Minibinder variants against a Terrabacteria methyltransferase domain

The starting design is a 64-residue minibinder that lays three β-strands and a loop against helices and a strand of its target, a methyltransferase domain-containing protein from the Terrabacteria group. All structures and binding outcomes here are computer predictions rather than measurements.

Target sequence: MADANRDTRASQRDLVRRGYDAISRAYRNDEGRADGATENGTERYKGWVDELAQLIPPPARVLDLGCGAGVPATKLMTDKGFDVLGLDISAVQIERARRLVPTATFQQADMVTWEHEPASFDAVVSFYALIHVPLEDQRNLLPKIRSWLRPAGYLLAIVGAERWTGVEDYYGAAMFWDHADRATYLVWLTEAGLVPLWHRFVPEGRVGHTLVMAQAM

Starting design: VDIDDPDIVGVDLLEIDGRYYLIQYRLAPGFSLDDLDPAELRDRSHVIRLTEDEYRDVAERLAQ

Predicted structure:
Amino acid sequence: MADANRDTRASQRDLVRRGYDAISRAYRNDEGRADGATENGTERYKGWVDELAQLIPPPARVLDLGCGAGVPATKLMTDKGFDVLGLDISAVQIERARRLVPTATFQQADMVTWEHEPASFDAVVSFYALIHVPLEDQRNLLPKIRSWLRPAGYLLAIVGAERWTGVEDYYGAAMFWDHADRATYLVWLTEAGLVPLWHRFVPEGRVGHTLVMAQAM
Amino acid sequence: VDIDDPDIVGVDLLEIDGRYYLIQYRLAPGFSLDDLDPAELRDRSHVIRLTEDEYRDVAERLAQ
Repeated sequence: MADANRDTRASQRDLVRRGYDAISRAYRNDEGRADGATENGTERYKGWVDELAQLIPPPARVLDLGCGAGVPATKLMTDKGFDVLGLDISAVQIERARRLVPTATFQQADMVTWEHEPASFDAVVSFYALIHVPLEDQRNLLPKIRSWLRPAGYLLAIVGAERWTGVEDYYGAAMFWDHADRATYLVWLTEAGLVPLWHRFVPEGRVGHTLVMAQAM
Repeated sequence: VDIDDPDIVGVDLLEIDGRYYLIQYRLAPGFSLDDLDPAELRDRSHVIRLTEDEYRDVAERLAQ
């Protein structure tokens, strides 16, 4: 039973990897815009990076979990002078990220199984990536994120707003999502030693996400 | 357990893995309902672990 559940979650993470390999350019072109987008979401990322910069001065060390092709978020952070390490499960995304953002460092890795020396980062960011991770793995990742942060370090992340899970078409490929609701994330963060300083709703058409800023205790 | 403080703008009551929690929401410092688009508001959350008795008391008060 436990092995079957773990195998299912690994298959779901592999689906995400394959999905983003296939849709990398459609999801984000080299300027950070999605195919067919009439609006550019770059402005909201700039605002989020500016908020982080107000709390920690560059050249702070930042881990970007699910960095994609490095645009727009990793690039915005390196332009601010942050020392950024980006992780993404998709090798296609990482190959692009190294070319598009040569001032940052990148690793192809599954964040769920990735290990690193504790207390190595002043901040961890994760924008729209945790919501692709199976929910049990998201929960178990929070104490690991806490361990990677230096004392009083920050997490800035997009997580779910309402409970939802599914596989749907995304830019022409199958894609997996798994969300808890806001209240559940706030409890999990607190239990992991990541005290929420603030959170707000981020609308995404008819639905939305929770943006949370938390501090390592 | 306080849910009647006028500074509280909302609460959530949860059970997770047999543990009970109350979340109290307050506006973050420097934010006012009068000054901002509701989508731009920021909440502080205070997560409080409850005893079973406290949980039942809060649940009854919220149901009124």

Binder Leu14, Ile16, Tyr21, Ile23, Tyr25 and Val47 cover a largely nonpolar helical patch formed by target Ala183, Thr184, Leu186, Val187 and Thr190. Around it, binder Asp12, Asp17 and Arg19 form salt bridges with target Arg182, Arg139 and Glu191, respectively, and binder Tyr21 also hydrogen-bonds to that glutamate. At the target's strand, binder Asp43 makes a backbone-to-backbone hydrogen bond with His199, while binder Arg42 lies against Trp198 and Arg200 and pairs with Glu51.

Each variant is made from, and compared with, the template, meaning the best design so far.

Variant 1. I23L appears to have much lower affinity than the template in the model. In the binder's second strand, Leu23 meets the same target residues as Ile23 did (Ala183, Leu186 and Val187), but binder Val47 loses contact with target Leu186. So small a change in contacts hardly explains the drop. One possibility is that the site favors a β-branched side chain, which suits a strand and holds its bulk near the backbone.

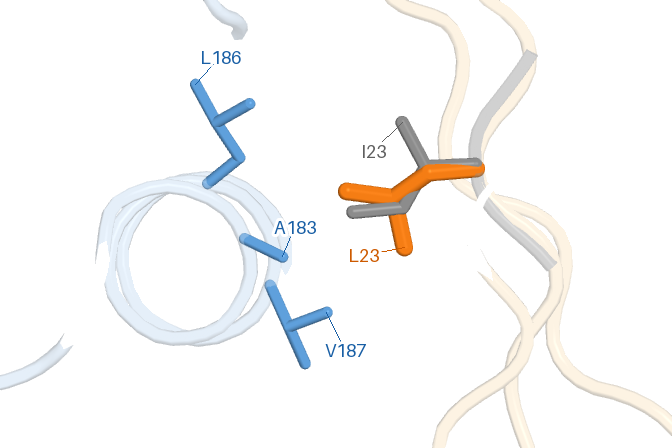
I23L beside target Ala183, Leu186 and Val187, with the old side chain in gray, the new one in orange and target residues in blue. Each close-up shows one of several predicted models, with close polar atoms joined by dashes; the text goes by what most predictions agree on, which may be fewer bonds.

Variant 2. The model says I16N greatly weakens the interface. Ile16, in the binder's first strand, rests against target Thr184 and Val187. Asn16 keeps only the valine contact, and the binder settles into a different pose. A polar amide is probably a poor cover for the methyl groups on this face of the helix.

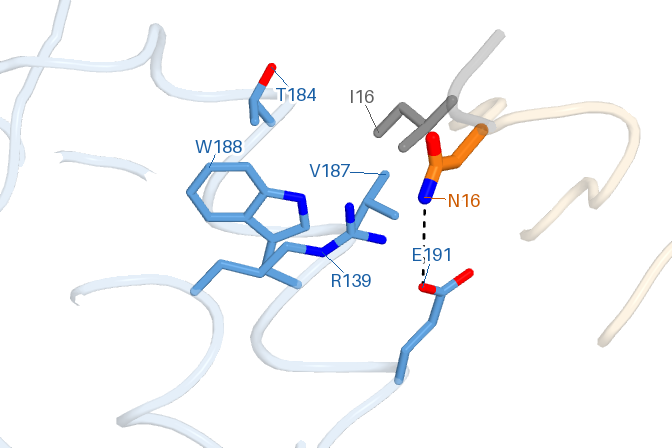
I16N with target Arg139, Thr184, Val187, Trp188 and Glu191.

Variant 3. D12Y/A39G probably lowers affinity sharply, according to the model. In the template, first-strand Asp12 pairs with target Arg182 and touches Ala183, while loop residue Ala39 only grazes target Arg200 and Phe201. The variant cannot be placed reliably, so its contacts are unknown. Tyrosine removes the charge that complements the arginine and glycine may loosen the loop, but their effects cannot be separated.

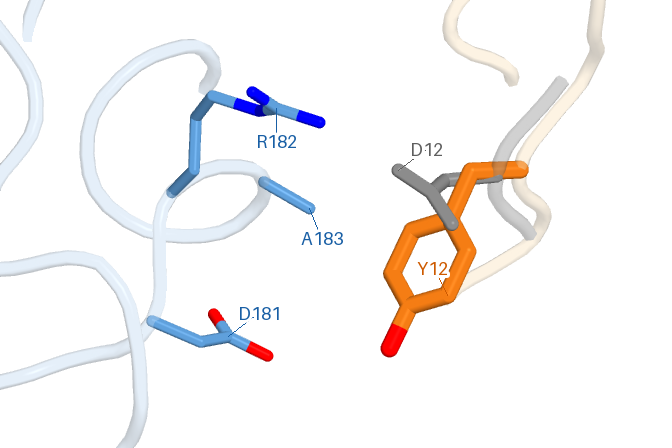
D12Y with target Asp181, Arg182 and Ala183.

Variant 4. From what the model says, L14Y likely diminishes binding by a wide margin. Binder Leu14 sits in the first strand against target Ala183, and with tyrosine there no dependable binding mode emerges. Alanine's small side chain lets the binder come close to the helix, plausibly leaving too little room for an aromatic ring.

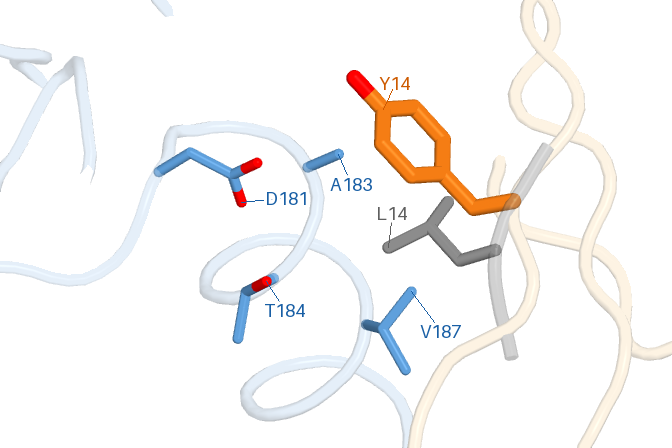
L14Y with target Asp181, Ala183, Thr184 and Val187.

Variant 5. The modeled complex suggests that D17E/I23M binds far more loosely than the template. Binder Asp17 reaches target Arg139 from a loop, and Ile23 lies over target Ala183, Leu186 and Val187. The variant's placement is too uncertain to read new contacts from. Glutamate keeps the charge but lengthens the side chain, and methionine, like leucine, lacks β-branching. Either could be responsible.

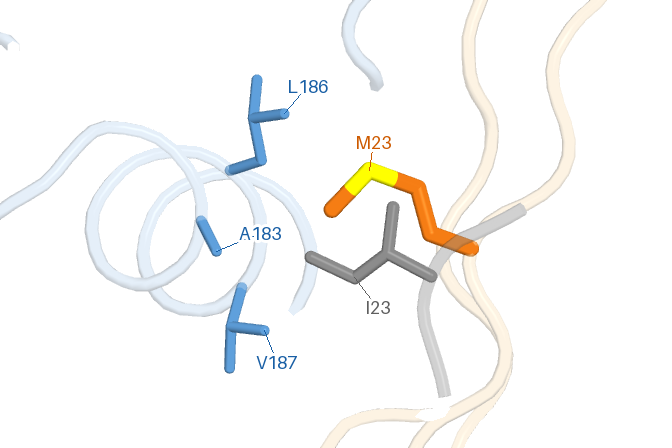
I23M with target Ala183, Leu186 and Val187.

Variant 6. For E40S/S45H, the predicted binding is much weaker. In the binder's loop, Ser40 gives up the faint contact that Glu40 had with target Arg200. In the third strand, Ser45 only brushed the target, whereas His45 lies against target Pro196, Trp198 and His199 and hydrogen-bonds to His199 and the Pro196 backbone. Meanwhile, binder Arg42 no longer rests on target Trp198 and Arg200, and binder Asp43 loses its backbone bond to target His199. The histidine may win its contacts by pushing the neighboring segment away, though it is not tested alone.

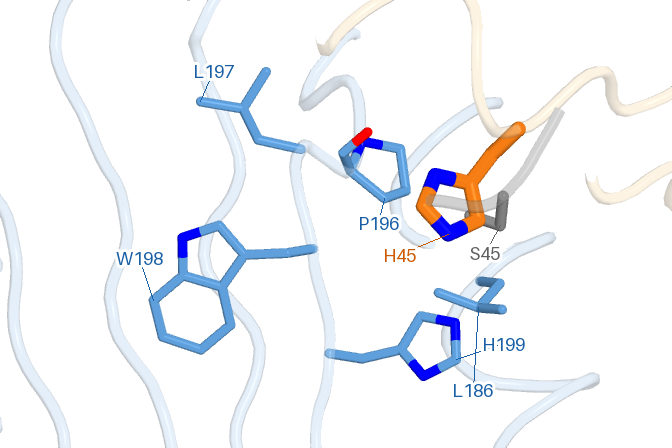
S45H with target Leu186, Pro196, Leu197, Trp198 and His199.

Variant 7. D17Y/Y21I seems to have far lower predicted affinity than the template. The substitutions remove the charge with which binder Asp17 engages target Arg139, and the hydroxyl with which Tyr21 bonds to target Glu191 while its ring covers Val187. The model finds no trustworthy arrangement for the complex. Losing polar anchors at the edge of the patch is a reasonable explanation, although the share of each is unknown.

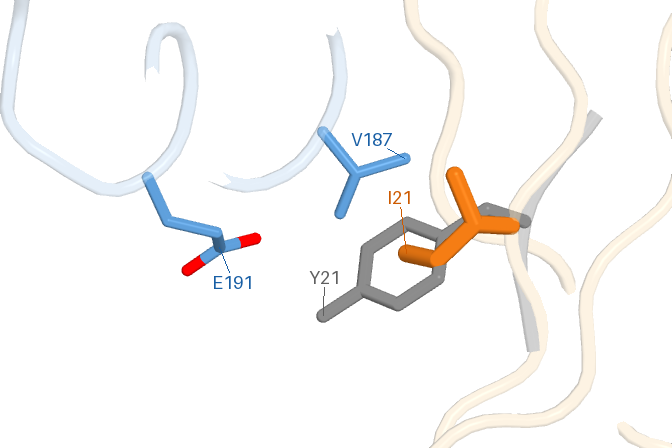
Y21I with target Val187 and Glu191, the variant superimposed on the template's pose.

Variant 8. The model says A39S/S45P strengthens the interface. Binder Ser39 skims target Arg200 and Phe201 just as alanine did. Pro45 turns serine's glancing contacts with target Leu186, Pro196 and His199 into close packing and also reaches Trp198, while binder Ile23 loses touch with target Val187. A compact nonpolar ring may fill this spot without the disturbance seen with histidine. The contacts point to proline, but the gain belongs to the pair. This variant becomes the template.

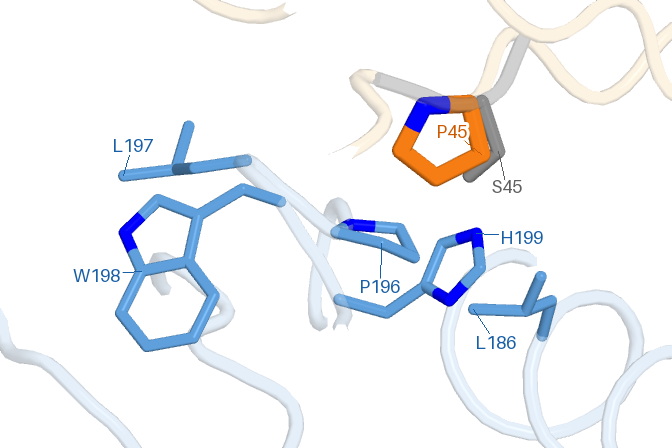
S45P with target Leu186, Pro196, Leu197, Trp198 and His199.

Variant 9. Per the model, D43E probably boosts affinity. Binder Glu43, in the third strand, keeps aspartate's backbone bond and packing with target His199 and adds a further hydrogen bond to it. Binder Ser39 now meets target Pro203, while Pro45 slips away from target Trp198. The longer side chain may fit against the histidine better, though the gain need not come from the added bond. D43E is carried forward.

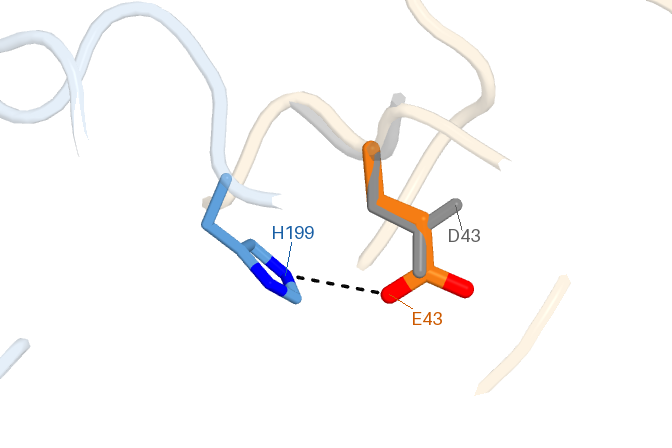
D43E with target His199.

Variant 10. D12Q/Y21M likely diminishes binding severely, going by the model. Binder Gln12 cannot form aspartate's salt bridge and is left only just in reach of target Arg182 and Ala183. Met21 still covers target Val187 but loses tyrosine's packing and hydrogen bond with Glu191. Elsewhere, binder Leu14 parts from target Val187, Tyr25 loses a hydrogen bond the template makes to target Arg182, and Arg19 ends up near the similarly charged target Arg139. Together with variants 3 and 7, this suggests that the polar rim helps hold the binder in place, without isolating either position.

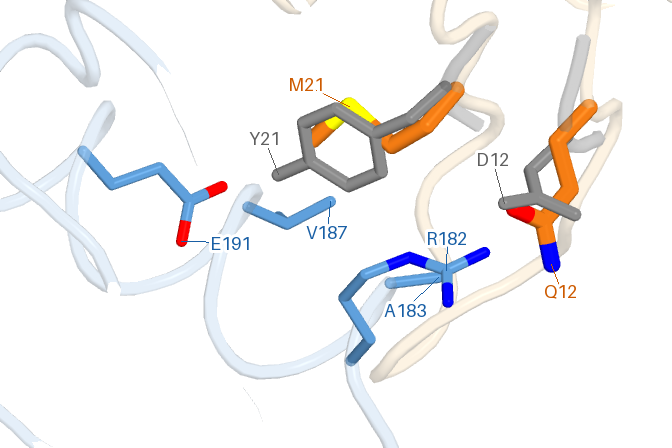
D12Q/Y21M with target Arg182, Ala183, Val187 and Glu191.

Variant 11. The modeled complex suggests that S39V/L41H leaves binding about where it was. Binder Val39 trades serine's contact with target Pro203 for a light touch on Phe201. His41, like leucine, stays at the fringe of target His199 and Arg200, and binder Pro45 regains target Trp198. Both loop positions seem too peripheral for these changes to matter much. The template is kept.

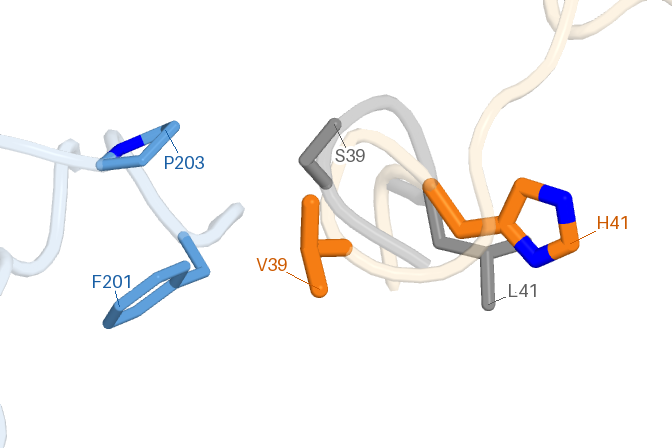
S39V/L41H with target Phe201 and Pro203.

Variant 12. For Y25N/E43Q, the predicted binding is essentially unchanged. In the binder's second strand, Asn25 gives up tyrosine's hydrogen bond to target Arg182 and its packing against Leu186 and His199, and instead hydrogen-bonds to His199. Gln43 retains the backbone bond and packing with that histidine but not glutamate's extra hydrogen bond, and binder Ser39 leaves target Pro203. Unless the substitutions offset each other, neither the ring at 25 nor the charge at 43 appears essential. Neither change is adopted.

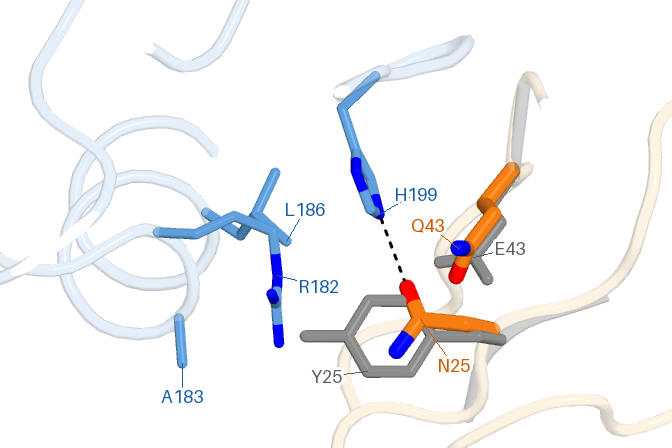
Y25N/E43Q with target Arg182, Ala183, Leu186 and His199.

Variant 13. S39D appears to match the template in predicted affinity. Binder Asp39 exchanges serine's contact with target Pro203 for a hydrogen bond to target Arg200 that involves the backbone. No salt bridge forms, which may be why the added charge brings no benefit. Ser39 stays.

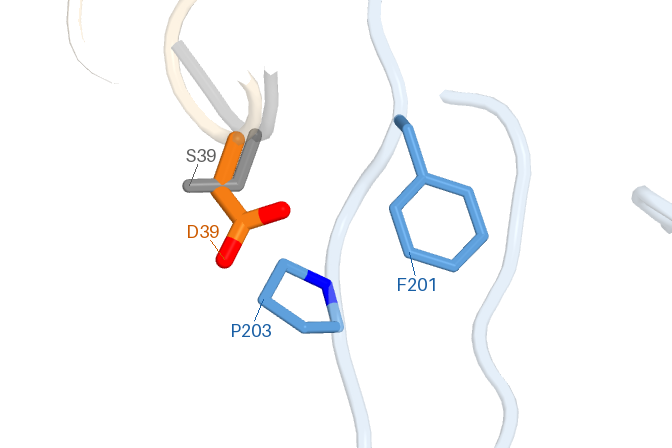
S39D with target Phe201 and Pro203.

Variant 14. The model says R42D/E43F strengthens the interface. Binder Arg42 paired with target Glu51 and lay against Trp198 and Arg200, which put positive charges side by side. Asp42 reverses the arrangement, forming a salt bridge with target Arg200 while sitting near the negative Glu51. Phe43 drops glutamate's extra hydrogen bond but keeps the backbone bond and packing with target His199. Pairing with the arginine may be the better trade, and an aromatic ring may suit the histidine, but neither is tested separately. Both pass into the template.

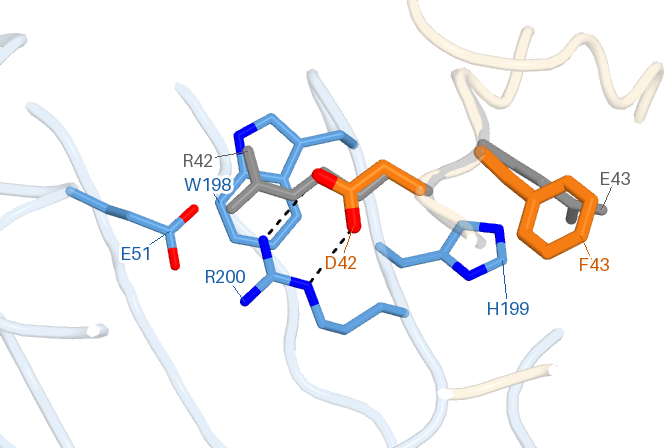
R42D/E43F with target Glu51, Trp198, His199 and Arg200.

Variant 15. Per the model, D7E/I23V probably makes little difference to affinity. Binder position 7 lies in a loop and has no lasting contact with the target as either acid. Val23 only grazes target Ala183, Leu186 and Val187, where isoleucine sat firmly against the first two. Tolerance of valine, set against the results with leucine and methionine, suggests that β-branching matters more here than extensive contact, although the template has changed in between. Neither substitution is kept.

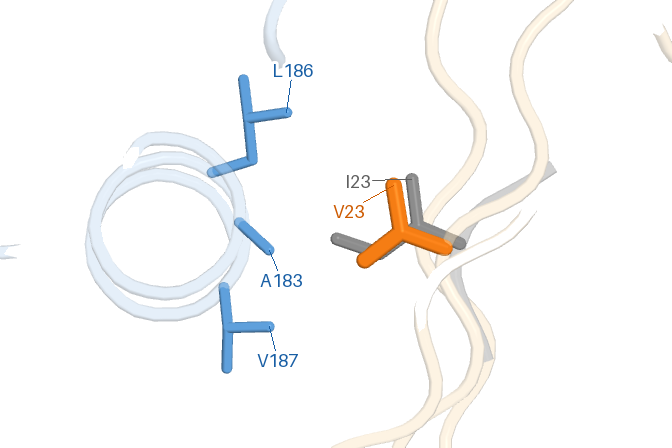
I23V with target Ala183, Leu186 and Val187.

Variant 16. From what the model says, L41I/I48L likely has no appreciable effect on binding. Binder Ile41 remains as marginal to target His199 and Arg200 as leucine was, and third-strand position 48 makes no consistent contact before or after. Swapping these isomers seems harmless outside the main interface. The template stands.

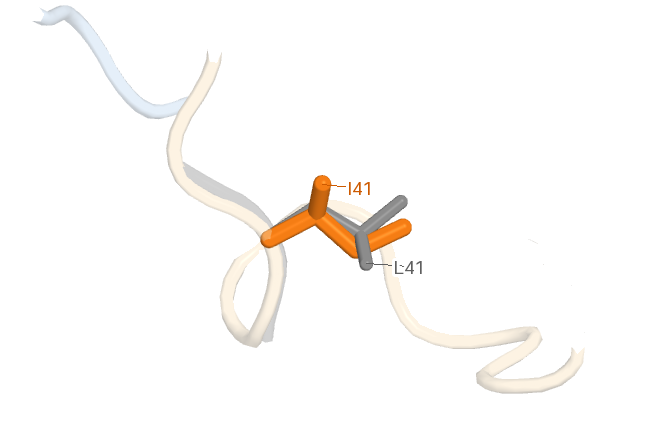
L41I, with no target residue near enough to be drawn.

The best design overall is variant 14, which carries A39S/R42D/D43F/S45P relative to the start. It is predicted to bind far better than the starting design, with a confidently modeled interface.

Final design: VDIDDPDIVGVDLLEIDGRYYLIQYRLAPGFSLDDLDPSELDFRPHVIRLTEDEYRDVAERLAQ

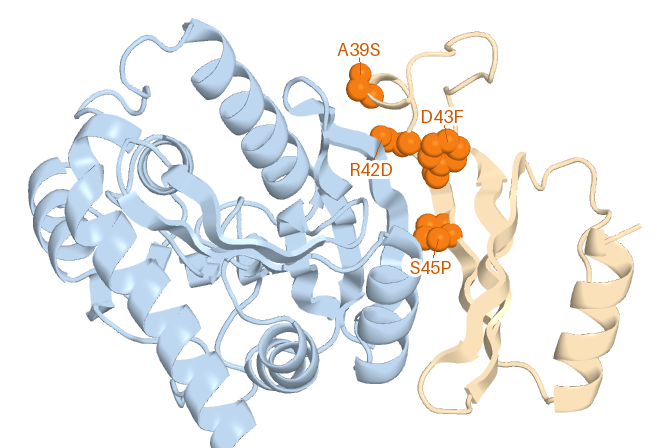
The whole final complex, with the target in pale blue, the binder in pale orange and side chains that differ from the start as orange spheres.

The predictions favor a close nonpolar fit over target Ala183, Thr184, Leu186, Val187 and Thr190, supplied by binder Leu14, Ile16, a β-branched residue at 23, and Val47, which is never varied. Around that patch they favor keeping binder Asp12 against target Arg182, Asp17 against target Arg139, and Tyr21 and the untested Arg19 against target Glu191. The evidence for this rim comes from paired substitutions.

The predicted gains lie along the target's strand. There the model favors compact Pro45 against target Leu186, Pro196 and His199, a residue larger than aspartate at 43 that preserves the backbone bond to target His199, and, in combination with Phe43, an aspartate at 42 facing target Arg200. Binder positions 7, 25, 39, 41 and 48 accept some variation.

The predictions argue against an aromatic ring at binder position 14, a polar amide at 16, leucine and possibly methionine at 23, and stripping polar partners from the rim. They also argue against adding contacts at the cost of the backbone bond to target His199, as happens in the variant carrying His45.